Client: The target is a DUF3892 domain-containing protein from an unclassified Flavobacterium. Its sequence, possibly a single domain, is: MQKGKPKSAYLISGVWRDYGQVTHYAVHELYDPGVSGIRKFSKEKTIELVISSGLPFYTWEWNYDKGHFEMGEAIHAVHDHYLWTTSKNEMRKSLGHLISYSWLPDE

The starting antibody Fv is: VH: QVQLVQSGAEVKKPGASVKVSCKASGYTFTRFVTHWVRQAPGQGLEWMGEILPSIDKTNYNEKFKSRVTMTRDTSTSTVYMELSSLRSEDTAVYYCARWRDELGMDLWGQGTTVTVSS VL: DIQMTQSPSSLSASVGDRVTITCRASQGTYNLLAWYQQKPGKAPKLLIYSADTLHTGVPSRFSGSGSGTDFTFTISSLQPEDIATYYCQQLFSLPLTFGQGTKLEIK

Structure prediction before any mutation:
């Protein structure tokens, strides 16, 4: 299937929260042609990957009109604290628009 | 009640150390970064550093890095800032503040006055 | 380090006046900028975050705008209780840095 094709990006589709603070991210790997299933990474692990992996991160957003996920905005770390998105013109707030998984059982 | 309560005022001589405490209540303090900011008399706000209590990681302003130590005690929901080798210019009010993602410092302690004089 | 320059350093205005304070960053900070109010003898209080969003409980006469390097804080109709020093703060990179402050007085 994916023989000889390296991953080209990470994707984040959702968050877990406690007291309004993100605790975990739903992380996927992007490679041609596929996107991996969700990995629940801690906030700290995800930030480490954003800073050190050498690969770009994007949001992975559900398009309700088309009925599928699509690539969204670039993701960056705000120092060691949290992740946020950028747009072509200005930075947006952290990943608050993504699906919250905090109402679901862990794993 | 969501609050940060700091230890009382201190008077110190040059060369001494001071350790200021900041007790969090009404929230799970290990989920938030806690910052320290100081303000010399009649002057502006100066960021000293932060502690991420969930992983016991600190980031210090280079200006203070050789003299500042920030620690936490998760059992008492308390963070500490210790500044050593005090000088007269360290006379200031020292604040702790909770960092909330997206917002910044949305909750501040009442401040602790540290006076350094011979 | 990102340096924040506020203008003016001090300002006198009458009740009812429109007050404008500016803040300029030495490097782009996107919209990661907060405004604080500090009354004498008190800790600072968060008024505006993400450059333009009012914190809970802040009166609507306060507003903010801008992104990147140039930011504006406005009080639409000055009230007596607005006597304070106002600070901007960039939240983009460590060390976090504040503007030098703007002292606002009533004529």
């Amino acid at each position: 299937m994916q023989k000889g094709k390296p991953k080209s990006a990470y994707l984040i589709s959702g968050v877990w929260r406690d007291y309004g603070q993100v605790t975990h991210y739903a992380v996927h790997e992007l490679y041609d042609p596929g996107v991996s299933g969700i990995r629940k990474f801690s906030k700290e692990k995800t930030i480490e990957l954003v800073i050190s992996s050498g690969l770009p991160f994007y949001t992975w957003e559900w398009n309700y009109d088309k009925g599928h996920f699509e690539m969204g905005e670039a993701i960056h770390a705000v120092h060691d604290h949290y992740l946020w998105t950028t747009s072509k013109n200005e930075m947006r707030k952290s990943l608050g628009h993504l699906i919250s998984y905090s109402w679901l059982p862990d794993e | 009640q969501v609050q940060l309560v700091q230890s009382g005022a201190e008077v110190k001589k040059p060369g001494a150390s001071v350790k200021v405490s900041c007790k969090a209540s009404g929230y799970t303090f290990t989920r938030f970064v806690t910052h320290w900011v100081r303000q010399a008399p009649g002057q502006g706000l100066e960021w000293m550093g932060e502690i991420l209590p969930s992983i016991d990681k600190t980031n210090y302003n280079e200006k203070f890095k050789s003299r500042v130590t920030m620690t936490r005690d998760t059992s008492t929901s308390t963070v500490y800032m210790e500044l050593s080798s005090l000088r007269s210019e360290d006379t200031a009010v020292y604040y702790c503040a909770r960092w909330r993602d997206e917002l910044g410092m949305d909750l501040w302690g009442q401040g602790t006055t540290v006076t350094v004089s011979s | 380090d990102i340096q924040m320059t506020q203008s003016p350093s001090s300002l006198s205005a009458s009740v009812g006046d429109r007050v404008t304070i500016t803040c300029r960053a030495s490097q782009g900070t996107y919209n990661l900028l907060a405004w604080y109010q500090q009354k004498p003898g008190k800790a600072p209080k968060l008024l505006i975050y993400s450059a333009d969003t009012l914190h809970t409980g802040v009166p609507s006469r306060f507003s903010g705008s801008g992104s990147g390097t140039d930011f504006t804080f406005t009080i639409s109709s000055l009230q007596p209780e607005d006597i304070a020093t106002y600070y901007c703060q960039q939240l983009f990179s460590l060390p976090l840095t504040f503007g030098q402050g703007t002292k606002l007085e009533i004529k």

Where is the site?

Consultant: It spans loop residues Tyr19, His79 and Asp80, strand residues including Gln21, His81, Tyr82 and Trp84, and helical Lys43 and Glu44. Target residues have no prefix; H: and L: mark the antibody's heavy and light chains, each numbered sequentially. All structures and outcomes here are computed, with no experiment behind them.

Client: The first trial is H:Phe32Trp. What happens?

Consultant: It is predicted to destabilize the complex. The phenylalanine rests against Tyr19 and Gln21. Tryptophan may be too bulky there, but the variant has no reliable pose to check.

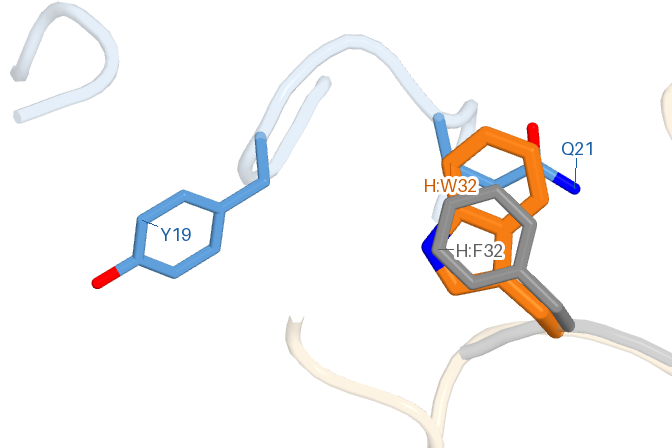
H:Phe32Trp beside Tyr19 and Gln21, with the old side chain gray, the new one orange and target residues blue. The close-ups each come from a single predicted structure, whose polar contacts are dashed; a bond that most other predictions lack is treated as absent in the text.

Client: What about H:Asp101Asn, L:Tyr30His and L:Leu94Thr?

Consultant: Together they are expected to reduce affinity. The original residues pair with Lys43, pack against Trp84 and touch His79, respectively. Neutralizing the aspartate forfeits a salt bridge, although the new arrangement is uncertain and no mutation can be singled out.

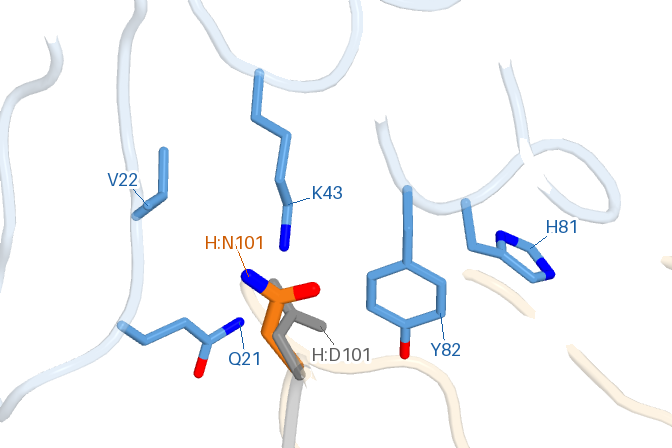
H:Asp101Asn near Gln21, Lys43 and Tyr82.

Client: And L:Leu94Tyr?

Consultant: The complex is predicted to be destabilized. Leucine lies against His79; where the larger, more polar tyrosine would settle is unresolved.

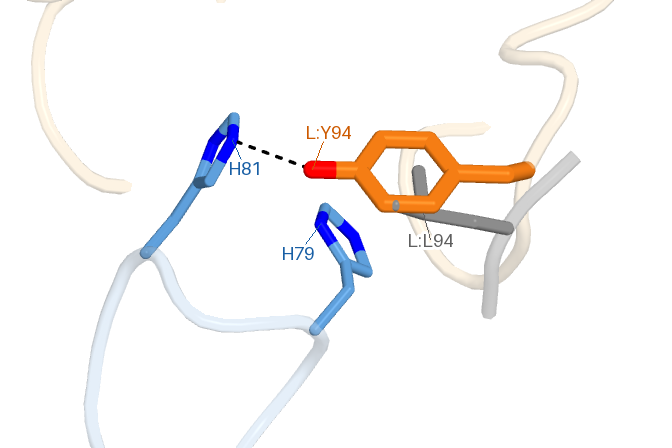
L:Leu94Tyr near His79 and His81.

Client: How does L:Tyr30Leu fare?

Consultant: It is expected to reduce affinity. The tyrosine covers Trp84 and Thr86. Leucine lacks both its ring and its hydroxyl, but without a dependable pose, neither loss is an established cause.

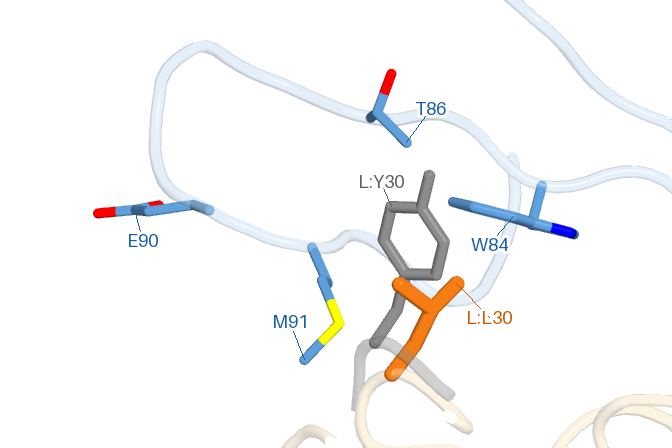
L:Tyr30Leu near Trp84 and Thr86.

Client: Take H:Glu102Leu, L:Asn31Asp, L:Leu32Tyr and L:Leu94Val.

Consultant: This set is predicted to destabilize the complex. Leucine cannot replace the glutamate's hydrogen bond to Ser94, and tyrosine might crowd L:Leu32's place against Val78 and Trp84. The other mutations alter a faint contact near Arg92 and packing on His79. No trustworthy structure emerges to test these ideas.

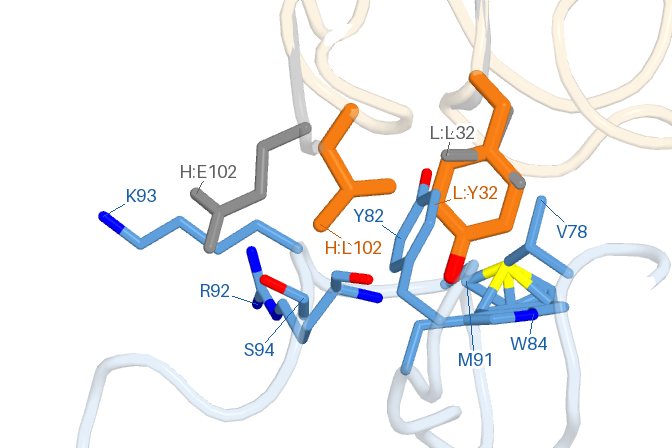
H:Glu102Leu and L:Leu32Tyr, overlaid on the earlier design's pose, near Val78, Trp84 and Ser94.

Client: What does L:Ser93Leu do?

Consultant: It is expected to reduce affinity. The serine only grazes His79 and the variant's placement is unclear, so the contacts offer no explanation. The starting design remains the baseline.

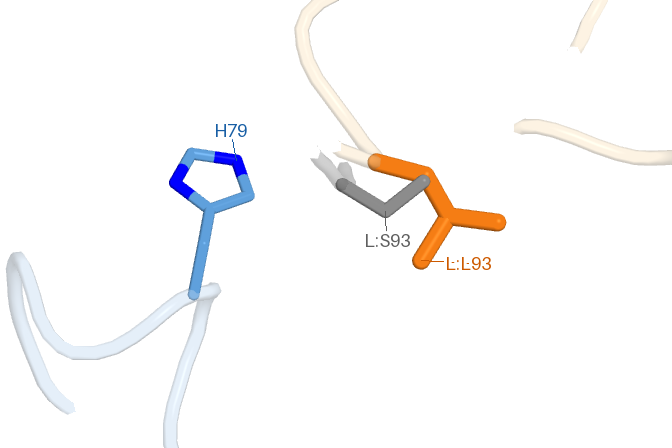
L:Ser93Leu beside His79.

Client: Suppose we combine H:Arg31Tyr, H:Leu52Tyr, H:Trp99Met and L:Phe92Leu.

Consultant: That is predicted to stabilize the complex greatly, and all four enter the baseline. H:Tyr31 trades a salt bridge with Asp18 for packing on it, while staying against Thr23. H:Tyr52 packs on His81, which leucine hardly reached. H:Met99 gives up tryptophan's contacts with His79 and His81, and L:Leu92 remains peripheral.

Elsewhere, H:Tyr27 meets Tyr19 and H:Leu103 meets Tyr82, while a salt bridge to Asp80 disappears. Better overall packing may outweigh the lost polar bonds, but the credit belongs to the group.

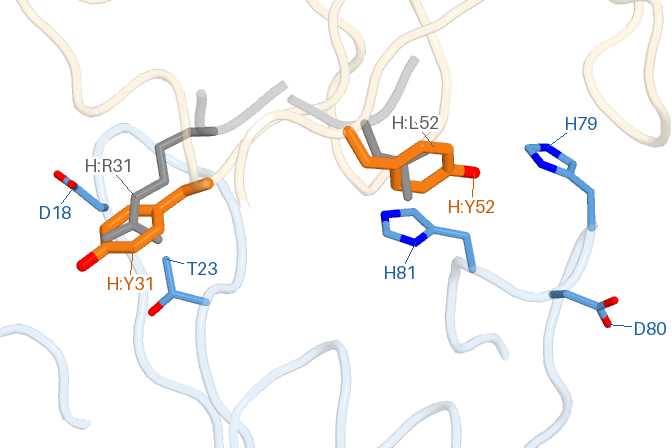
H:Arg31Tyr and H:Leu52Tyr with Asp18, Thr23 and His81.

Client: What comes of L:Tyr30Ser?

Consultant: Predicted affinity is essentially unchanged, so the baseline stays. The tyrosine, which now packs on and hydrogen-bonds to Arg92, gives way to a serine that touches Met91 and bonds to its backbone. This looks like an even exchange.

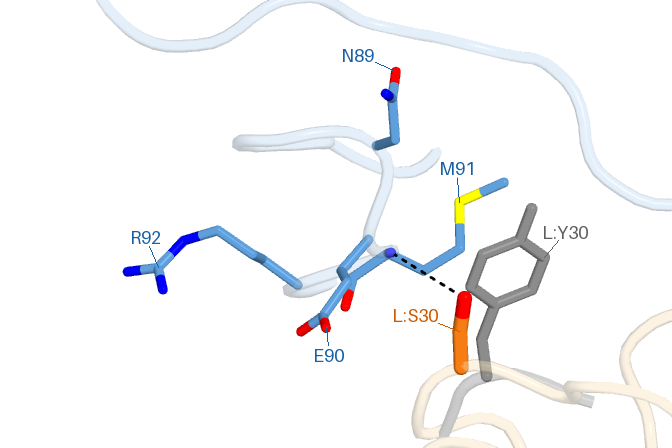
L:Tyr30Ser near Met91 and Arg92.

Client: And L:Tyr30Ser together with H:Ser54Lys and H:Asp101Glu?

Consultant: The trio is expected to enhance affinity and is carried forward. H:Lys54 turns a hydrogen bond with Glu44 into a salt bridge, and H:Tyr52 also bonds to Glu44. H:Glu101 keeps packing on Val22 but loses aspartate's other contacts, including the Lys43 bridge. L:Ser30 again meets Met91. Since it was neutral alone, the heavy-chain pair probably matters, perhaps through charge matching at Glu44.

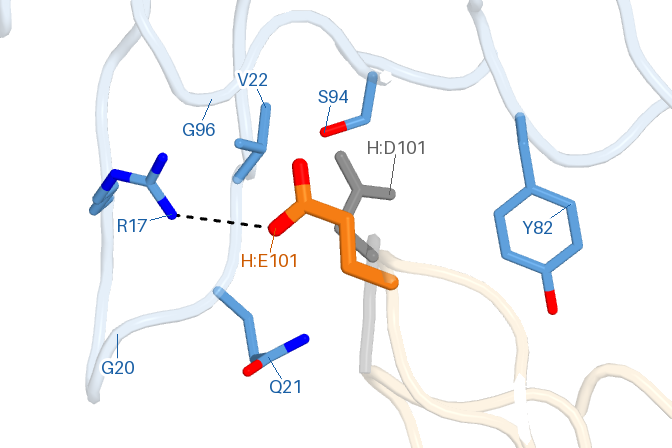
H:Asp101Glu near Gln21, Val22 and Tyr82.

Client: What follows from H:Val33Ser, H:Ile55Ser, H:Leu103Phe and L:Leu32Met?

Consultant: They are predicted to destabilize the complex severely. H:Val33 packs on His81, H:Ile55 on Glu44, and both leucines on Trp84 and nearby residues. The serines remove nonpolar surface while the other mutations reshape it, plausibly spoiling the fit, though the resulting pose is unreliable.

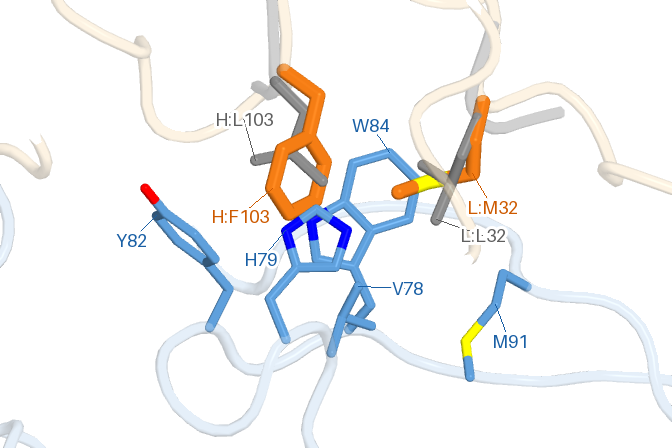
H:Leu103Phe and L:Leu32Met around Val78, Tyr82 and Trp84.

Client: How about L:Leu94Phe?

Consultant: This mutation is expected to enhance affinity and joins the baseline. Like leucine, phenylalanine packs on His79, perhaps with a broader face. Farther away, H:Thr28 replaces H:Tyr31 in bonding to Asp18, and H:Glu101 now reaches Lys43. A ring alone is no guarantee, given the earlier tyrosine result; its hydroxyl or the different baseline could account for the contrast.

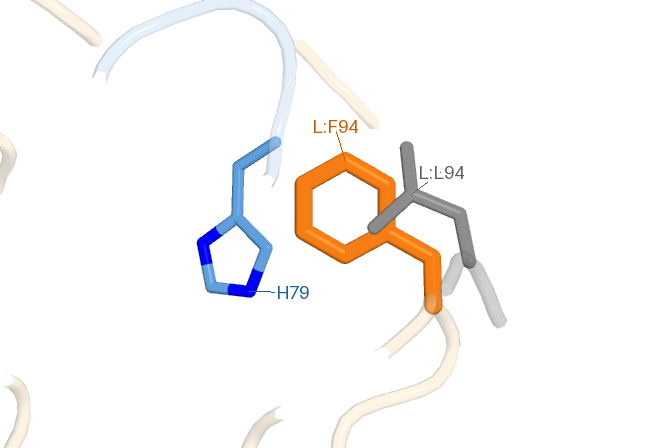
L:Leu94Phe beside His79.

Client: Consider H:Tyr52Gly, L:Leu91Asp and L:Ser93Asp.

Consultant: Affinity is expected to be sharply reduced. Glycine loses tyrosine's hydrogen bond to Glu44 and nearly all its packing on Glu44 and His81. L:Asp91 retains the backbone bond to His79, while L:Asp93 makes no lasting contact. The missing ring is a likely cause, but two added charges near Asp80 could also hurt.

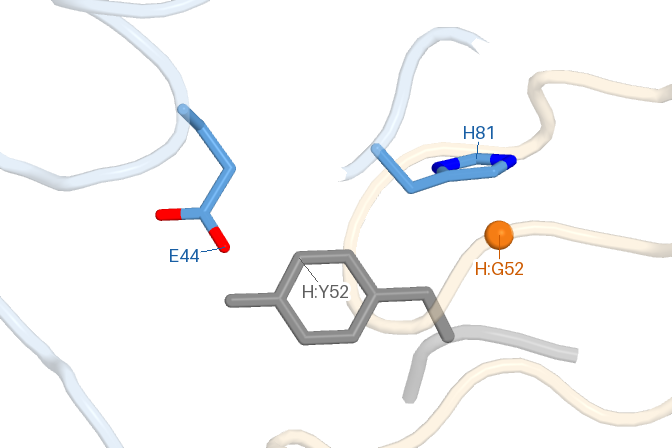
H:Tyr52Gly with Glu44 and His81.

Client: What of H:Thr28His, H:Glu101Asn, L:Leu92Glu and L:Leu96Asn?

Consultant: The combination is predicted to destabilize the complex. L:Glu92 swaps Met91 packing for a salt bridge with Arg92, and L:Asn96 swaps His79 packing for a hydrogen bond. H:His28 lies on Tyr19 instead of bonding to Asp18. H:Asn101 keeps only the backbone bond to Gln21, losing Lys43, Val22 and Tyr82. The new polar contacts apparently fail to cover the losses.

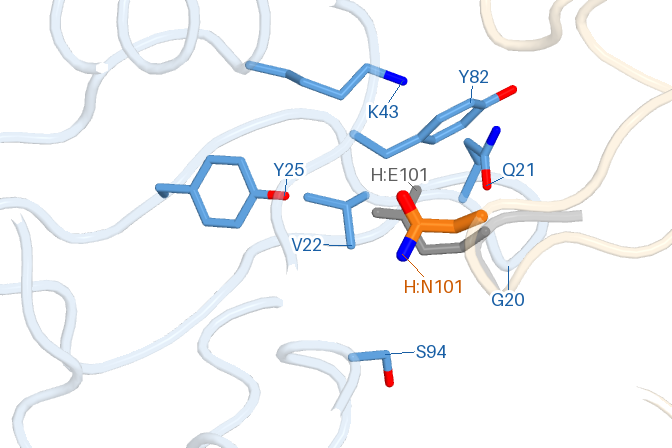
H:Glu101Asn near Gln21, Val22, Lys43 and Tyr82.

Client: And H:Glu101Tyr alone?

Consultant: It is expected to reduce affinity substantially. Tyrosine packs on Val22, Tyr82 and Ser94 and bonds to Tyr25 and the Leu83 backbone. However, the Lys43 salt bridge and the hydrogen bonds to Gln21 and Val22 vanish. This suggests that an acid suits the position better than a ring, even a well-connected one.

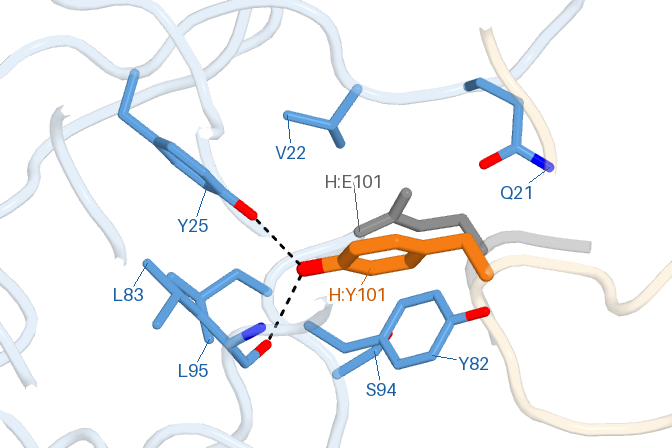
H:Glu101Tyr among Val22, Tyr25, Tyr82 and Leu83.

Client: Where do H:Ile55Tyr, H:Glu101Gln and H:Leu103Gly lead?

Consultant: To a strong predicted destabilization of the complex, with no credible pose. Tyrosine adds bulk where isoleucine meets Glu44, glutamine removes the charge facing Lys43, and glycine strips the side chain lying against His79, Tyr82 and Trp84. Any of these could contribute.

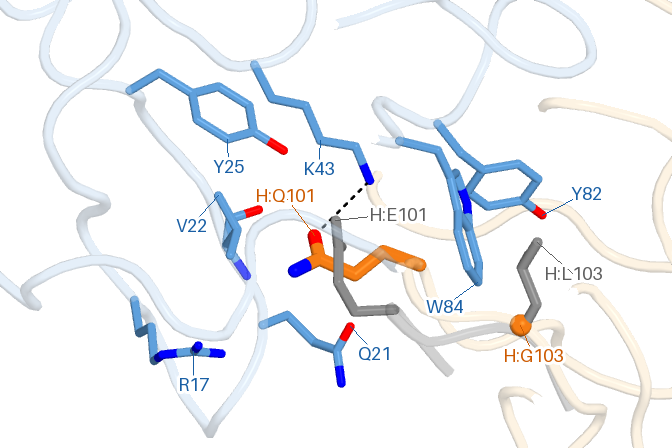
H:Glu101Gln and H:Leu103Gly near Lys43, Tyr82 and Trp84.

Client: What about L:Leu96Arg?

Consultant: It is predicted to destabilize the complex markedly. Arginine still packs on His79, but H:Phe32 loses Tyr19, and H:Glu101 loses its Gln21 packing and Val22 hydrogen bond. A long, charged side chain may be hard to accommodate here, shifting the wider interface.

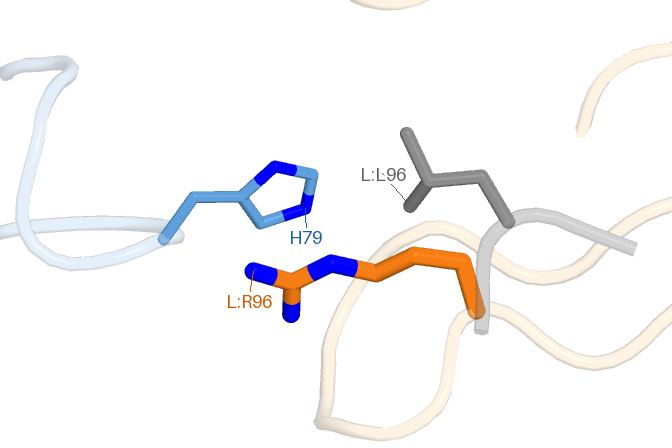
L:Leu96Arg beside His79.

Client: Which design comes out best overall?

Consultant: The baseline carrying H:Arg31Tyr, H:Leu52Tyr, H:Ser54Lys, H:Trp99Met, H:Asp101Glu, L:Tyr30Ser, L:Phe92Leu and L:Leu94Phe. Its interface is confidently modelled, and its expected affinity is greatly enhanced over the start.

Its sequence is: VH: QVQLVQSGAEVKKPGASVKVSCKASGYTFTYFVTHWVRQAPGQGLEWMGEIYPKIDKTNYNEKFKSRVTMTRDTSTSTVYMELSSLRSEDTAVYYCARMREELGMDLWGQGTTVTVSS VL: DIQMTQSPSSLSASVGDRVTITCRASQGTSNLLAWYQQKPGKAPKLLIYSADTLHTGVPSRFSGSGSGTDFTFTISSLQPEDIATYYCQQLLSFPLTFGQGTKLEIK

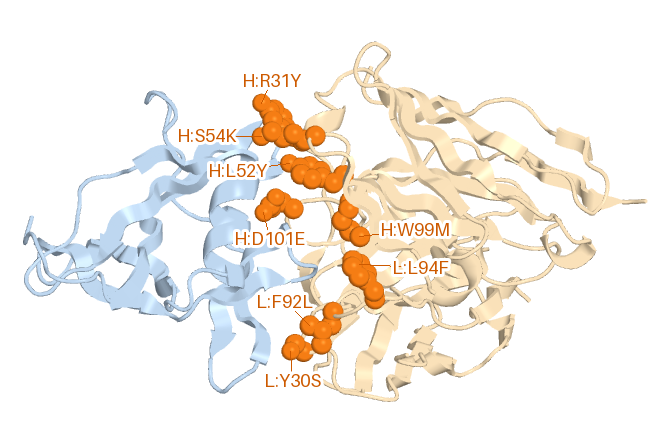
The final complex, with the target pale blue, the binder pale orange and side chains that differ from the start as orange spheres.

Client: So what does this target want from a binder?

Consultant: The predictions favor aromatic packing at H:Tyr31 and H:Phe32 along Asp18, Tyr19 and Gln21, and at H:Tyr52 across Glu44 and His81. They favor matched charges, with H:Lys54 at Glu44 and H:Glu101 at Lys43. Around His79 and Trp84 they prefer nonpolar side chains: L:Phe94, L:Leu96, L:Leu32 and H:Leu103. L:Ser30 suffices beside Met91. Several of these preferences rest on grouped mutations.

The clearest things to avoid are tyrosine at H:101, arginine at L:96 and, on the starting design, tryptophan at H:32. Sets that neutralize H:101 or shrink packing residues to glycine or serine are also disfavored.